Scientist: A methionine in one of the target's helices lies where a nanobody's framework, CDR2 and CDR3 converge. The target is a DUF3024 domain-containing protein, or possibly one domain of it.

Target sequence: MDKKISANPALLSLSEVASDAHLRIQQDFADINPVIGVMQGMRRMGIPADVMSIDCLQTRKRILIVLHDEHPGLIQYQYTFIDQDPGDDYQAVKNTDFNADVLYHWISEYFMK

Starting nanobody: QVQLQESGGGLVQPGGSLRLSCAASGFPLRRFYMSWVRQAPGEGREWVSTINPRSGTTYYADSVEGRFTIARDNVKNTLYLLMDSLKSDDTAVYYCARVSFRGPGDGYDYWGQGTQVTVSS

Folding the sequences together gives this model.
């Protein structure tokens, strides 16, 4: 078995942060149950990036997070909707400034609006 | 309504050139990663090339690097594939496709109908 698929350390870290934030959201909010999806298939389309989506199915709101190899150390993100094409308004935060508290606040503030 | 329409395919001799076009409607090309994907008879689909919507950075499969060029015209909302030094192995139906970030799946949410490229002596 040849398993030399390099796990993206930033994606692994993001996944751990997302799990922690998700648990805290479920504990603090009865009406929010985020659905987390990970897209790693972008690389087979020639795109050097991994993508995470965090969705509120009730409101159809989405937080789209992009980890792009050409921007190491940055987490790019956008507040959007499940049923809409993403816009041009990506924001960025340094990986070193990103943690479960930050993501918890993104989720609670955007999904509670 | 999103639509993609390829054109420019045809019969060409080895070493020849073609330019494929993909007219996009219902969305601006400048917002989406766009790819060319090809399928030879009896084969699976093969990724050919992708263009980054914001930077314009281009990416190519090893089999076509140095011979093919992806380009776009954001005013005409048209994607191009310039193919040089064509070989018999390039014979395929060529599709343009839009990359999706909307959820899990095969990665493309809209495809064109395809245009046939045939390279034969």
């Amino acid at each position: 078995m040849d398993k030399k698929i390099s796990a993206n350390p930033a994606l692994l870290s993001l996944s751990e942060v997302a799990s922690d934030a998700h648990l805290r959201i479920q504990q603090d909010f009865a009406d929010i149950n985020p659905v987390i999806g990970v897209m790693q298939g972008m690389r087979r389309m020639g795109i050097p990036a991994d993508v995470m989506s965090i969705d509120c199915l009730q409101t159809r709101k989405r937080i789209l997070i992009v980890l792009h190899d050409e921007h190491p150390g940055l987490i790019q993100y956008q507040y959007t909707f499940i049923d809409q094409d993403p816009g041009d308004d990506y924001q960025a935060v340094k990986n070193t400034d990103f943690n479960a508290d930050v993501l918890y606040h993104w989720i609670s503030e955007y999904f509670m609006k | 309504q999103v639509q993609l329409q390829e054109s420019g395919g045809g019969l060409v001799q080895p070493g020849g050139s073609l330019r494929l076009s993909c007219a996009a409607s219902g969305f601006p090309l400048r917002r989406f990663y766009m790819s060319w994907v090809r399928q030879a008879p009896g084969e699976g689909r093969e990724w050919v090339s992708t263009i980054n919507p914001r930077s314009g950075t281009t990416y190519y499969a090893d089999s076509v690097e140095g011979r093919f060029t992806i380009a776009r015209d954001n005013v005409k909302n048209t994607l191009y594939l310039l193919m040089d030094s064509l070989k018999s192995d390039d014979t395929a139906v060529y599709y343009c496709a839009r990359v999706s970030f909307r959820g899990p799946g095969d990665g493309y949410d809209y495809w064109g109908q395809g245009t046939q490229v045939t390279v034969s002596s």

How do they meet?

Colleague: All structures and binding outcomes here are computed, not measured. Numbering runs sequentially along each chain, without an antibody scheme. That methionine, M45, touches binder W47, V99 and Y108. Binder Y33 rests against target I47, binder F101 lies among hydrophobic residues including target M42, and binder arginines pair with target D85 and D88.

Scientist: Say we engineer Y33→S and R54→Y into the binder. Gain, loss, or no real change?

Colleague: A large predicted loss. In CDR1, Y33 covers target I47 and hydrogen-bonds to H68, while R54 in CDR2 only grazes target D88 and Y90. The new design has no reliable placement. Losing the Y33 ring is a plausible cause, but the two changes cannot be separated.

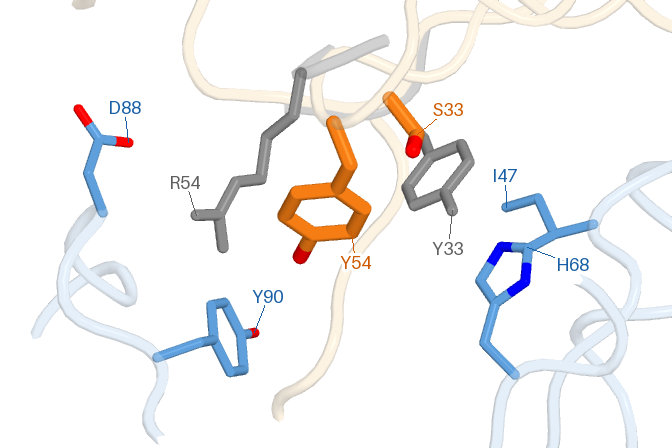
Y33→S and R54→Y are overlaid on the earlier pose, with old side chains gray, new ones orange, and target I47, H68, D88 and Y90 blue. Each close-up shows one of several predicted models, with close polar atoms joined by dashes; only those that persist from model to model count as bonds in the text.

Scientist: Does R102→K reduce the binder's hold?

Colleague: No, the predicted hold becomes firmer, and this change is carried forward. In CDR3, the arginine forms a salt bridge with target D85 and a backbone hydrogen bond to R62. Lysine, still positive, lies along target D83, Q84 and D85. Binder S100 gains a hydrogen bond to target D85, and binder G103 gains backbone bonds to target R62 and I82, though R31 and F101 in the binder lose some packing. Lysine may let the loop settle better against this acidic stretch.

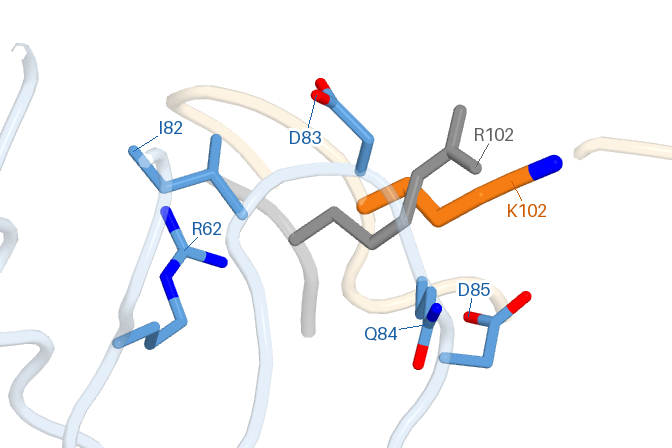
R102→K is shown with target R62, I82, D83, Q84 and D85.

Scientist: Categorise S100→Y: affinity-enhancing, reducing, or neutral.

Colleague: Strongly affinity-reducing, by prediction. The serine's hydrogen bond to target D85 is given up, and no dependable complex emerges. A bulky ring probably cannot fit where that small hydroxyl sits.

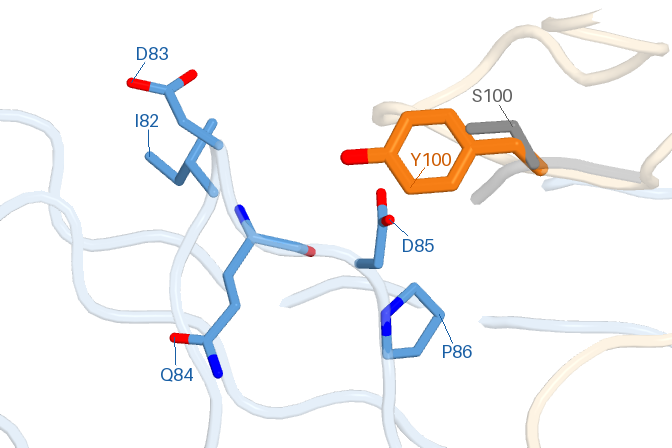
S100→Y is shown beside target I82 through P86.

Scientist: Could K102→Y give a tighter hold?

Colleague: No, a far looser one is predicted, with no trustworthy pose. Tyrosine replaces a flexible, positive side chain with a neutral ring, which likely suits target D83 and D85 poorly.

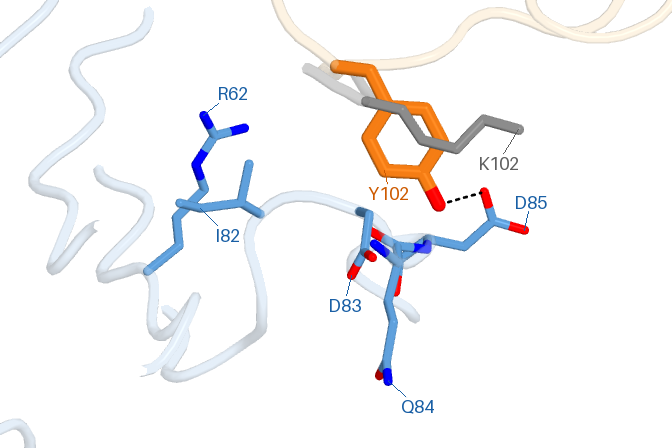
K102→Y appears with target R62 and I82 through D85.

Scientist: Relative to the best design so far, would T50→Y with G103→E raise or lower binding?

Colleague: Lower it sharply, the predictions say. T50 in CDR2 hydrogen-bonds to the backbone of target M45, and the binder's G103 backbone bonds to target R62 and I82. With both enlarged, the binder's position is uncertain. Crowding at either site, or added negative charge near the target's acidic loop, could be responsible.

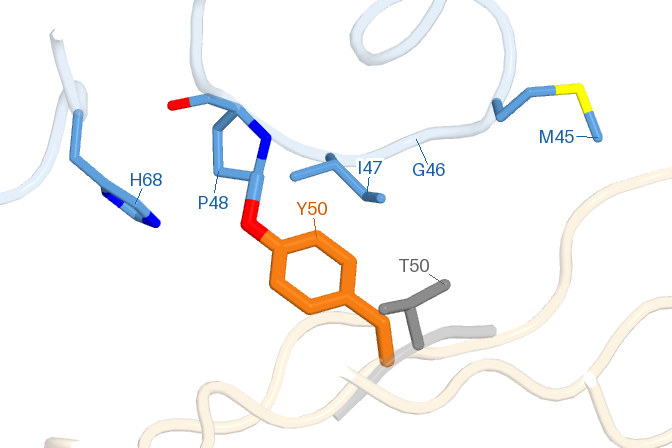
T50→Y is shown with target M45, G46, I47, P48 and H68.

Scientist: Say we introduce S35→R and Y108→N. Gain, loss, or no real change?

Colleague: A predicted loss. In CDR1, arginine packs against target M45, which serine only brushes, but in CDR3, asparagine gives up tyrosine's contact with that methionine. Binder D106 also trades target G41 and M42 for Q40. The new packing may not repay these losses, though neither change can be blamed alone.

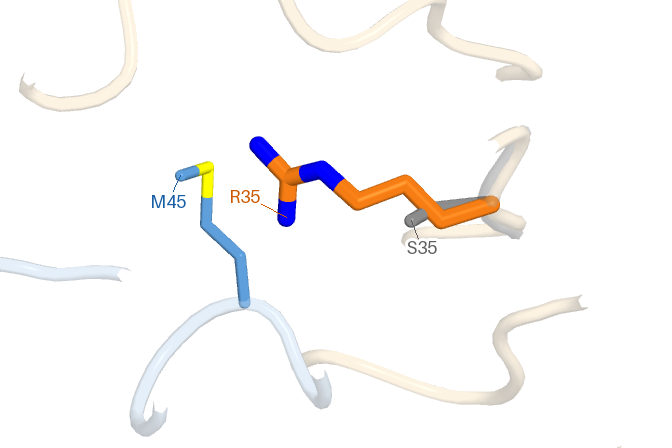
S35→R is shown beside target M45.

Scientist: Does F101→L weaken the hold?

Colleague: Yes, the modelled hold is reduced. Leucine still touches target M42 and P86, but this position's backbone bonds to target R62 and D85 disappear, as do the hydrogen bonds from binder S100 and G103. A shorter, branched side chain may seat the loop differently despite being hydrophobic.

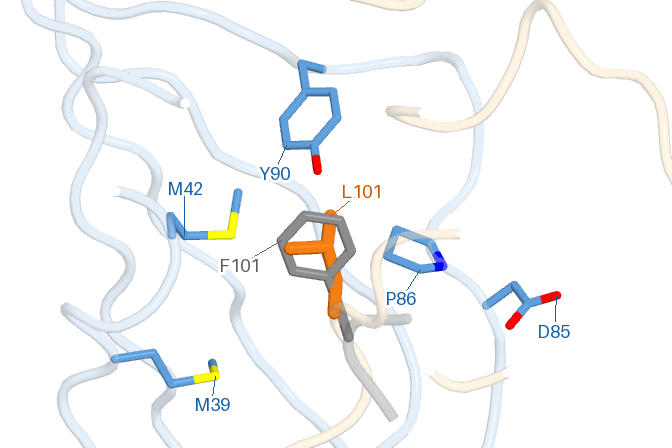
F101→L appears among target M39, M42, D85, P86 and Y90.

Scientist: How would you categorise F101→D for affinity?

Colleague: Strongly reducing, as computed. Phenylalanine nestles against target M42 and P86, whereas the aspartate design finds no convincing placement. Burying a negative charge in that greasy patch, close to target D85, is probably costly.

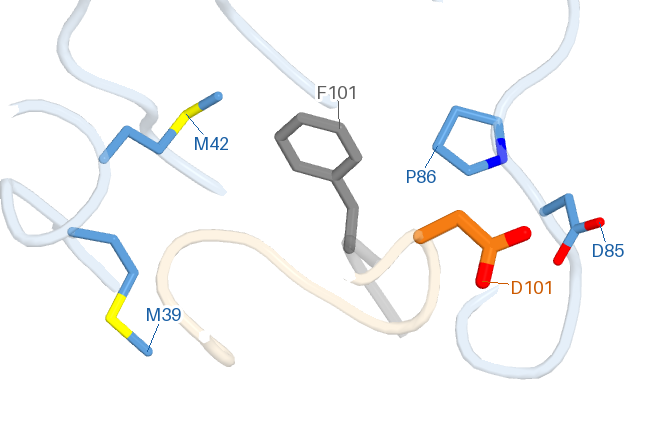
F101→D appears among target M39, M42, D85 and P86.

Scientist: Could Y108→F tighten the hold?

Colleague: No, the predicted hold is much looser. Both rings lie against target M45, so the local contacts do not explain it. Elsewhere, binder S100, K102 and G103 lose contacts with target D85, D83 and R62 respectively, while binder Y59 gains one with target G46. The hydroxyl may help maintain the shape of CDR3.

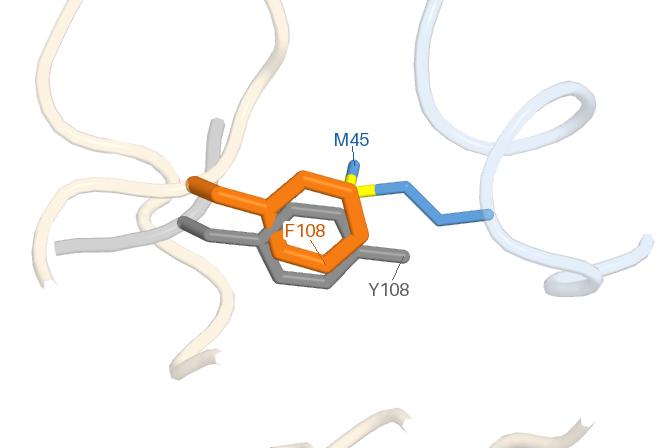
Y108→F is shown beside target M45.

Scientist: Would S35→Y be expected to raise or lower binding?

Colleague: Lower it, most likely by a lot. Serine sits at the edge of contact with target M45, and tyrosine leaves no reliable binding arrangement. There may be too little room for a ring.

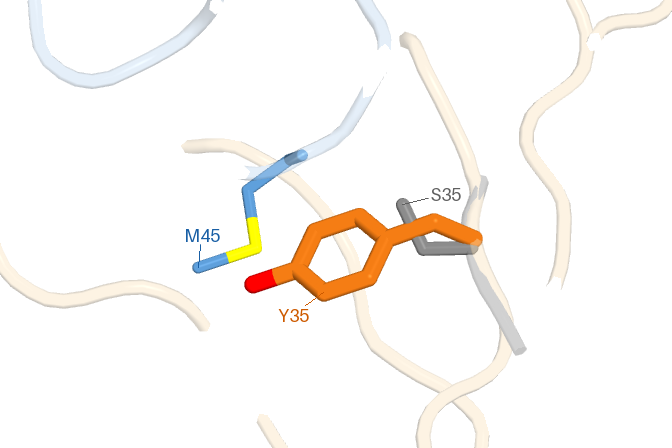
S35→Y is shown beside target M45.

Scientist: Suppose we make T50→R. Gain, loss, or neither?

Colleague: A large computed loss, with no settled pose. Threonine hydrogen-bonds to the backbone of target M45, and arginine is probably too long for that close approach. That would also fit the earlier design with tyrosine here.

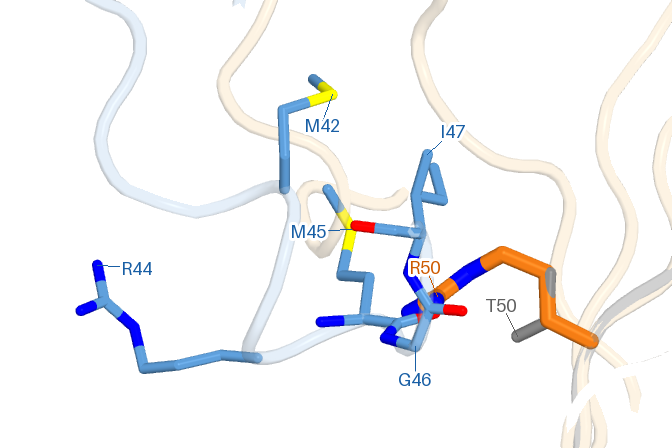
T50→R is overlaid on the earlier pose, with target M42 and R44 through I47.

Scientist: Does V99→I reduce the hold?

Colleague: No, the predicted hold is essentially unaffected, and valine stays. Either side chain at this CDR3 position contacts target M45 and I47, so the extra carbon seems tolerated without adding anything useful.

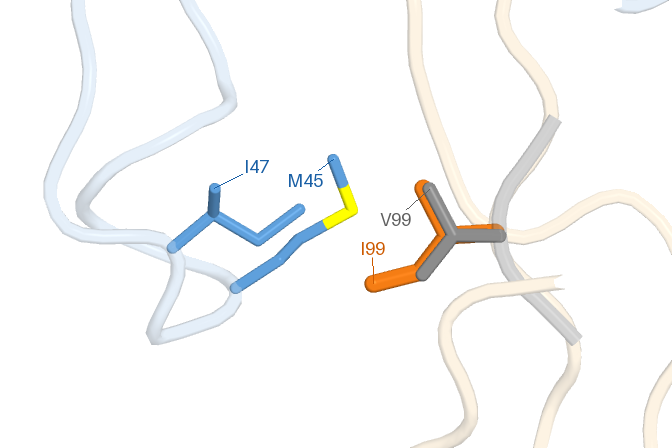
V99→I appears with target M45 and I47.

Scientist: Is T57→S affinity-enhancing, reducing, or neutral?

Colleague: Affinity-enhancing in the prediction, so it joins R102→K in the best design so far. This CDR2 change removes a methyl group and keeps the hydroxyl. Both residues only skim target E70, and the contacts do not explain the gain.

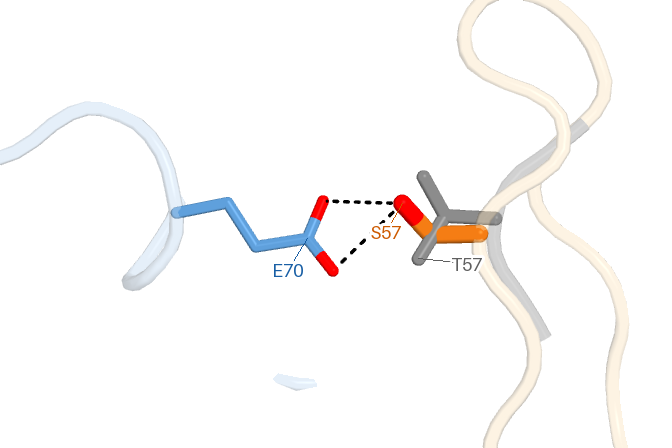
T57→S is shown beside target E70.

Scientist: Could D106→M give a tighter hold?

Colleague: No, a looser one is expected. This CDR3 aspartate hydrogen-bonds to the backbone of target Q40, G41 and M42. Methionine keeps the packing against target M39, M42 and M45 but makes none of those bonds, and binder F101 loses touch with target M39. The longer side chain may hold the loop away from the target's backbone.

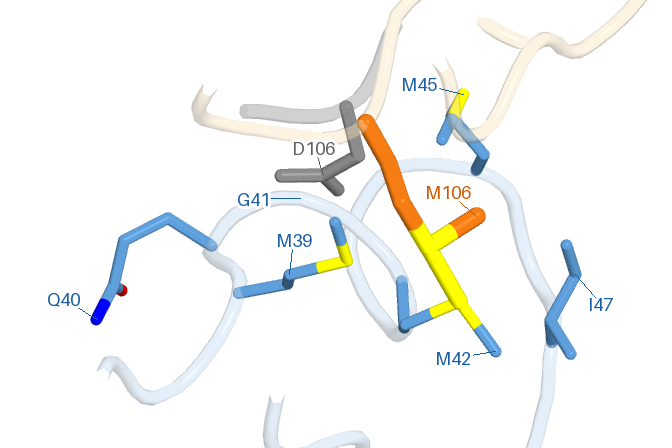
D106→M appears with target M39 through M42, M45 and I47.

Scientist: Against the best design so far, would F101→M with D106→A raise or lower binding?

Colleague: Raise it, according to the predictions, and both changes are kept. Methionine retains phenylalanine's contacts with target M39, M42, P86 and R62, adding packing against V51 and a backbone bond to D85. Alanine makes fewer contacts than aspartate but still touches target M39 and M42 and bonds backbone to backbone with Q40. A flexible hydrophobic chain and a small residue may fit well together, though neither earns the credit alone.

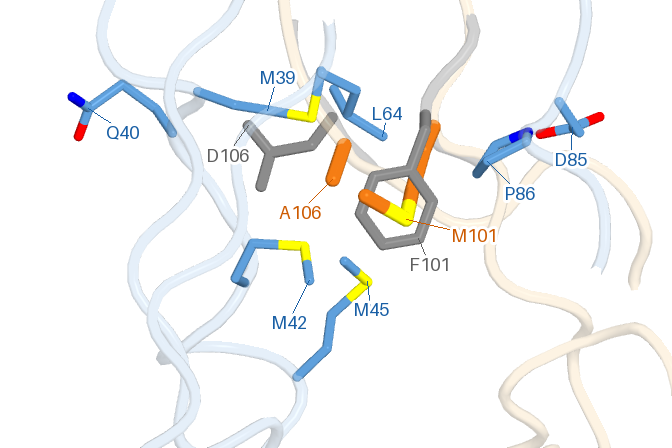
F101→M and D106→A appear with target M39, Q40, M42, M45, L64, D85 and P86.

Scientist: Say we put in K102→N. Gain, loss, or no real change?

Colleague: A predicted loss. Asparagine touches target Q84 and D85 but no longer reaches D83. Binder G103 loses its bond to target I82, and binder A106 its contact with target M39. Lysine's combination of reach, slimness and charge seems to suit this spot.

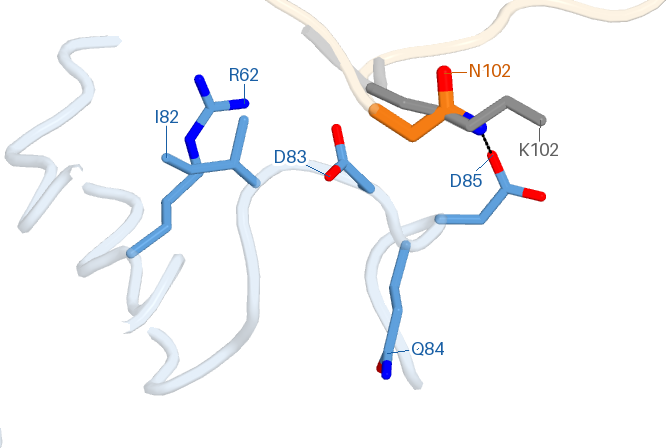
K102→N appears with target R62 and I82 through D85.

Scientist: Do V99→W and G105→N together reduce the hold?

Colleague: Yes, the computed hold is reduced. Tryptophan keeps target M45 and I47 and adds G41 and M42, while asparagine loses glycine's faint contact with target M39 and Q40. Binder K102 gains a backbone bond to target D85, but binder A106 loses target Q40 and M42. The ring may displace the loop, or the loop may need glycine's flexibility.

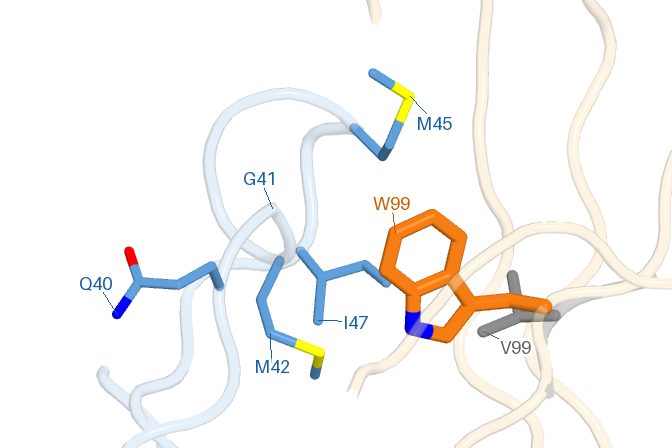
V99→W appears with target Q40, G41, M42, M45 and I47.

Scientist: Which design is best overall?

Colleague: The one carrying T57→S, F101→M, R102→K and D106→A. Its predicted binding is far better than the starting nanobody's, and its interface is modelled with confidence.

Final sequence: QVQLQESGGGLVQPGGSLRLSCAASGFPLRRFYMSWVRQAPGEGREWVSTINPRSGSTYYADSVEGRFTIARDNVKNTLYLLMDSLKSDDTAVYYCARVSMKGPGAGYDYWGQGTQVTVSS

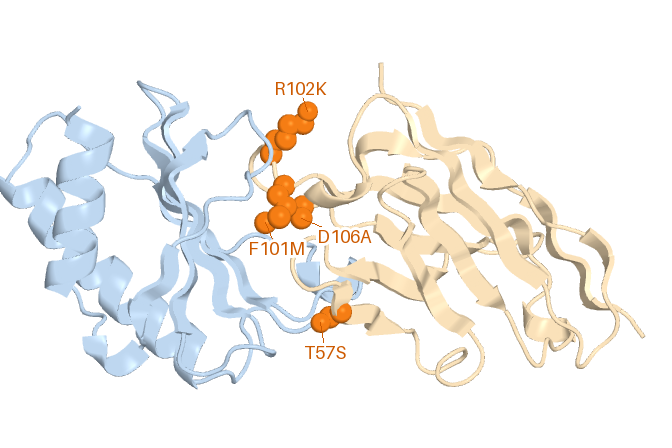
The whole complex shows the target in pale blue, the binder in pale orange, and the changed side chains as orange spheres.

Scientist: What does this target want from a binder?

Colleague: The predictions favor hydrophobic cover over target M45 and I47, supplied by binder Y33, W47, Y108 and a valine or isoleucine at 99, with compact T50 bonding to the target's backbone. Nearby in the final design, binder Y33 and N52 hydrogen-bond to target H68, and binder S57 and Y59 to target E70.

In CDR3, they favor a hydrophobic residue with enough reach at 101 for target M39, M42 and P86, the best being methionine paired with alanine at 106. Serine at 100 and lysine at 102 suit the acidic loop around target D85, while the backbone of binder G103 meets target R62 and I82.

They disfavor bulk at binder positions 35, 50 and 100, leucine or aspartate at 101, tyrosine or asparagine at 102, and removing the hydroxyl of Y108. Retained or added packing tends not to pay when CDR3 loses its hydrogen bonds to the target.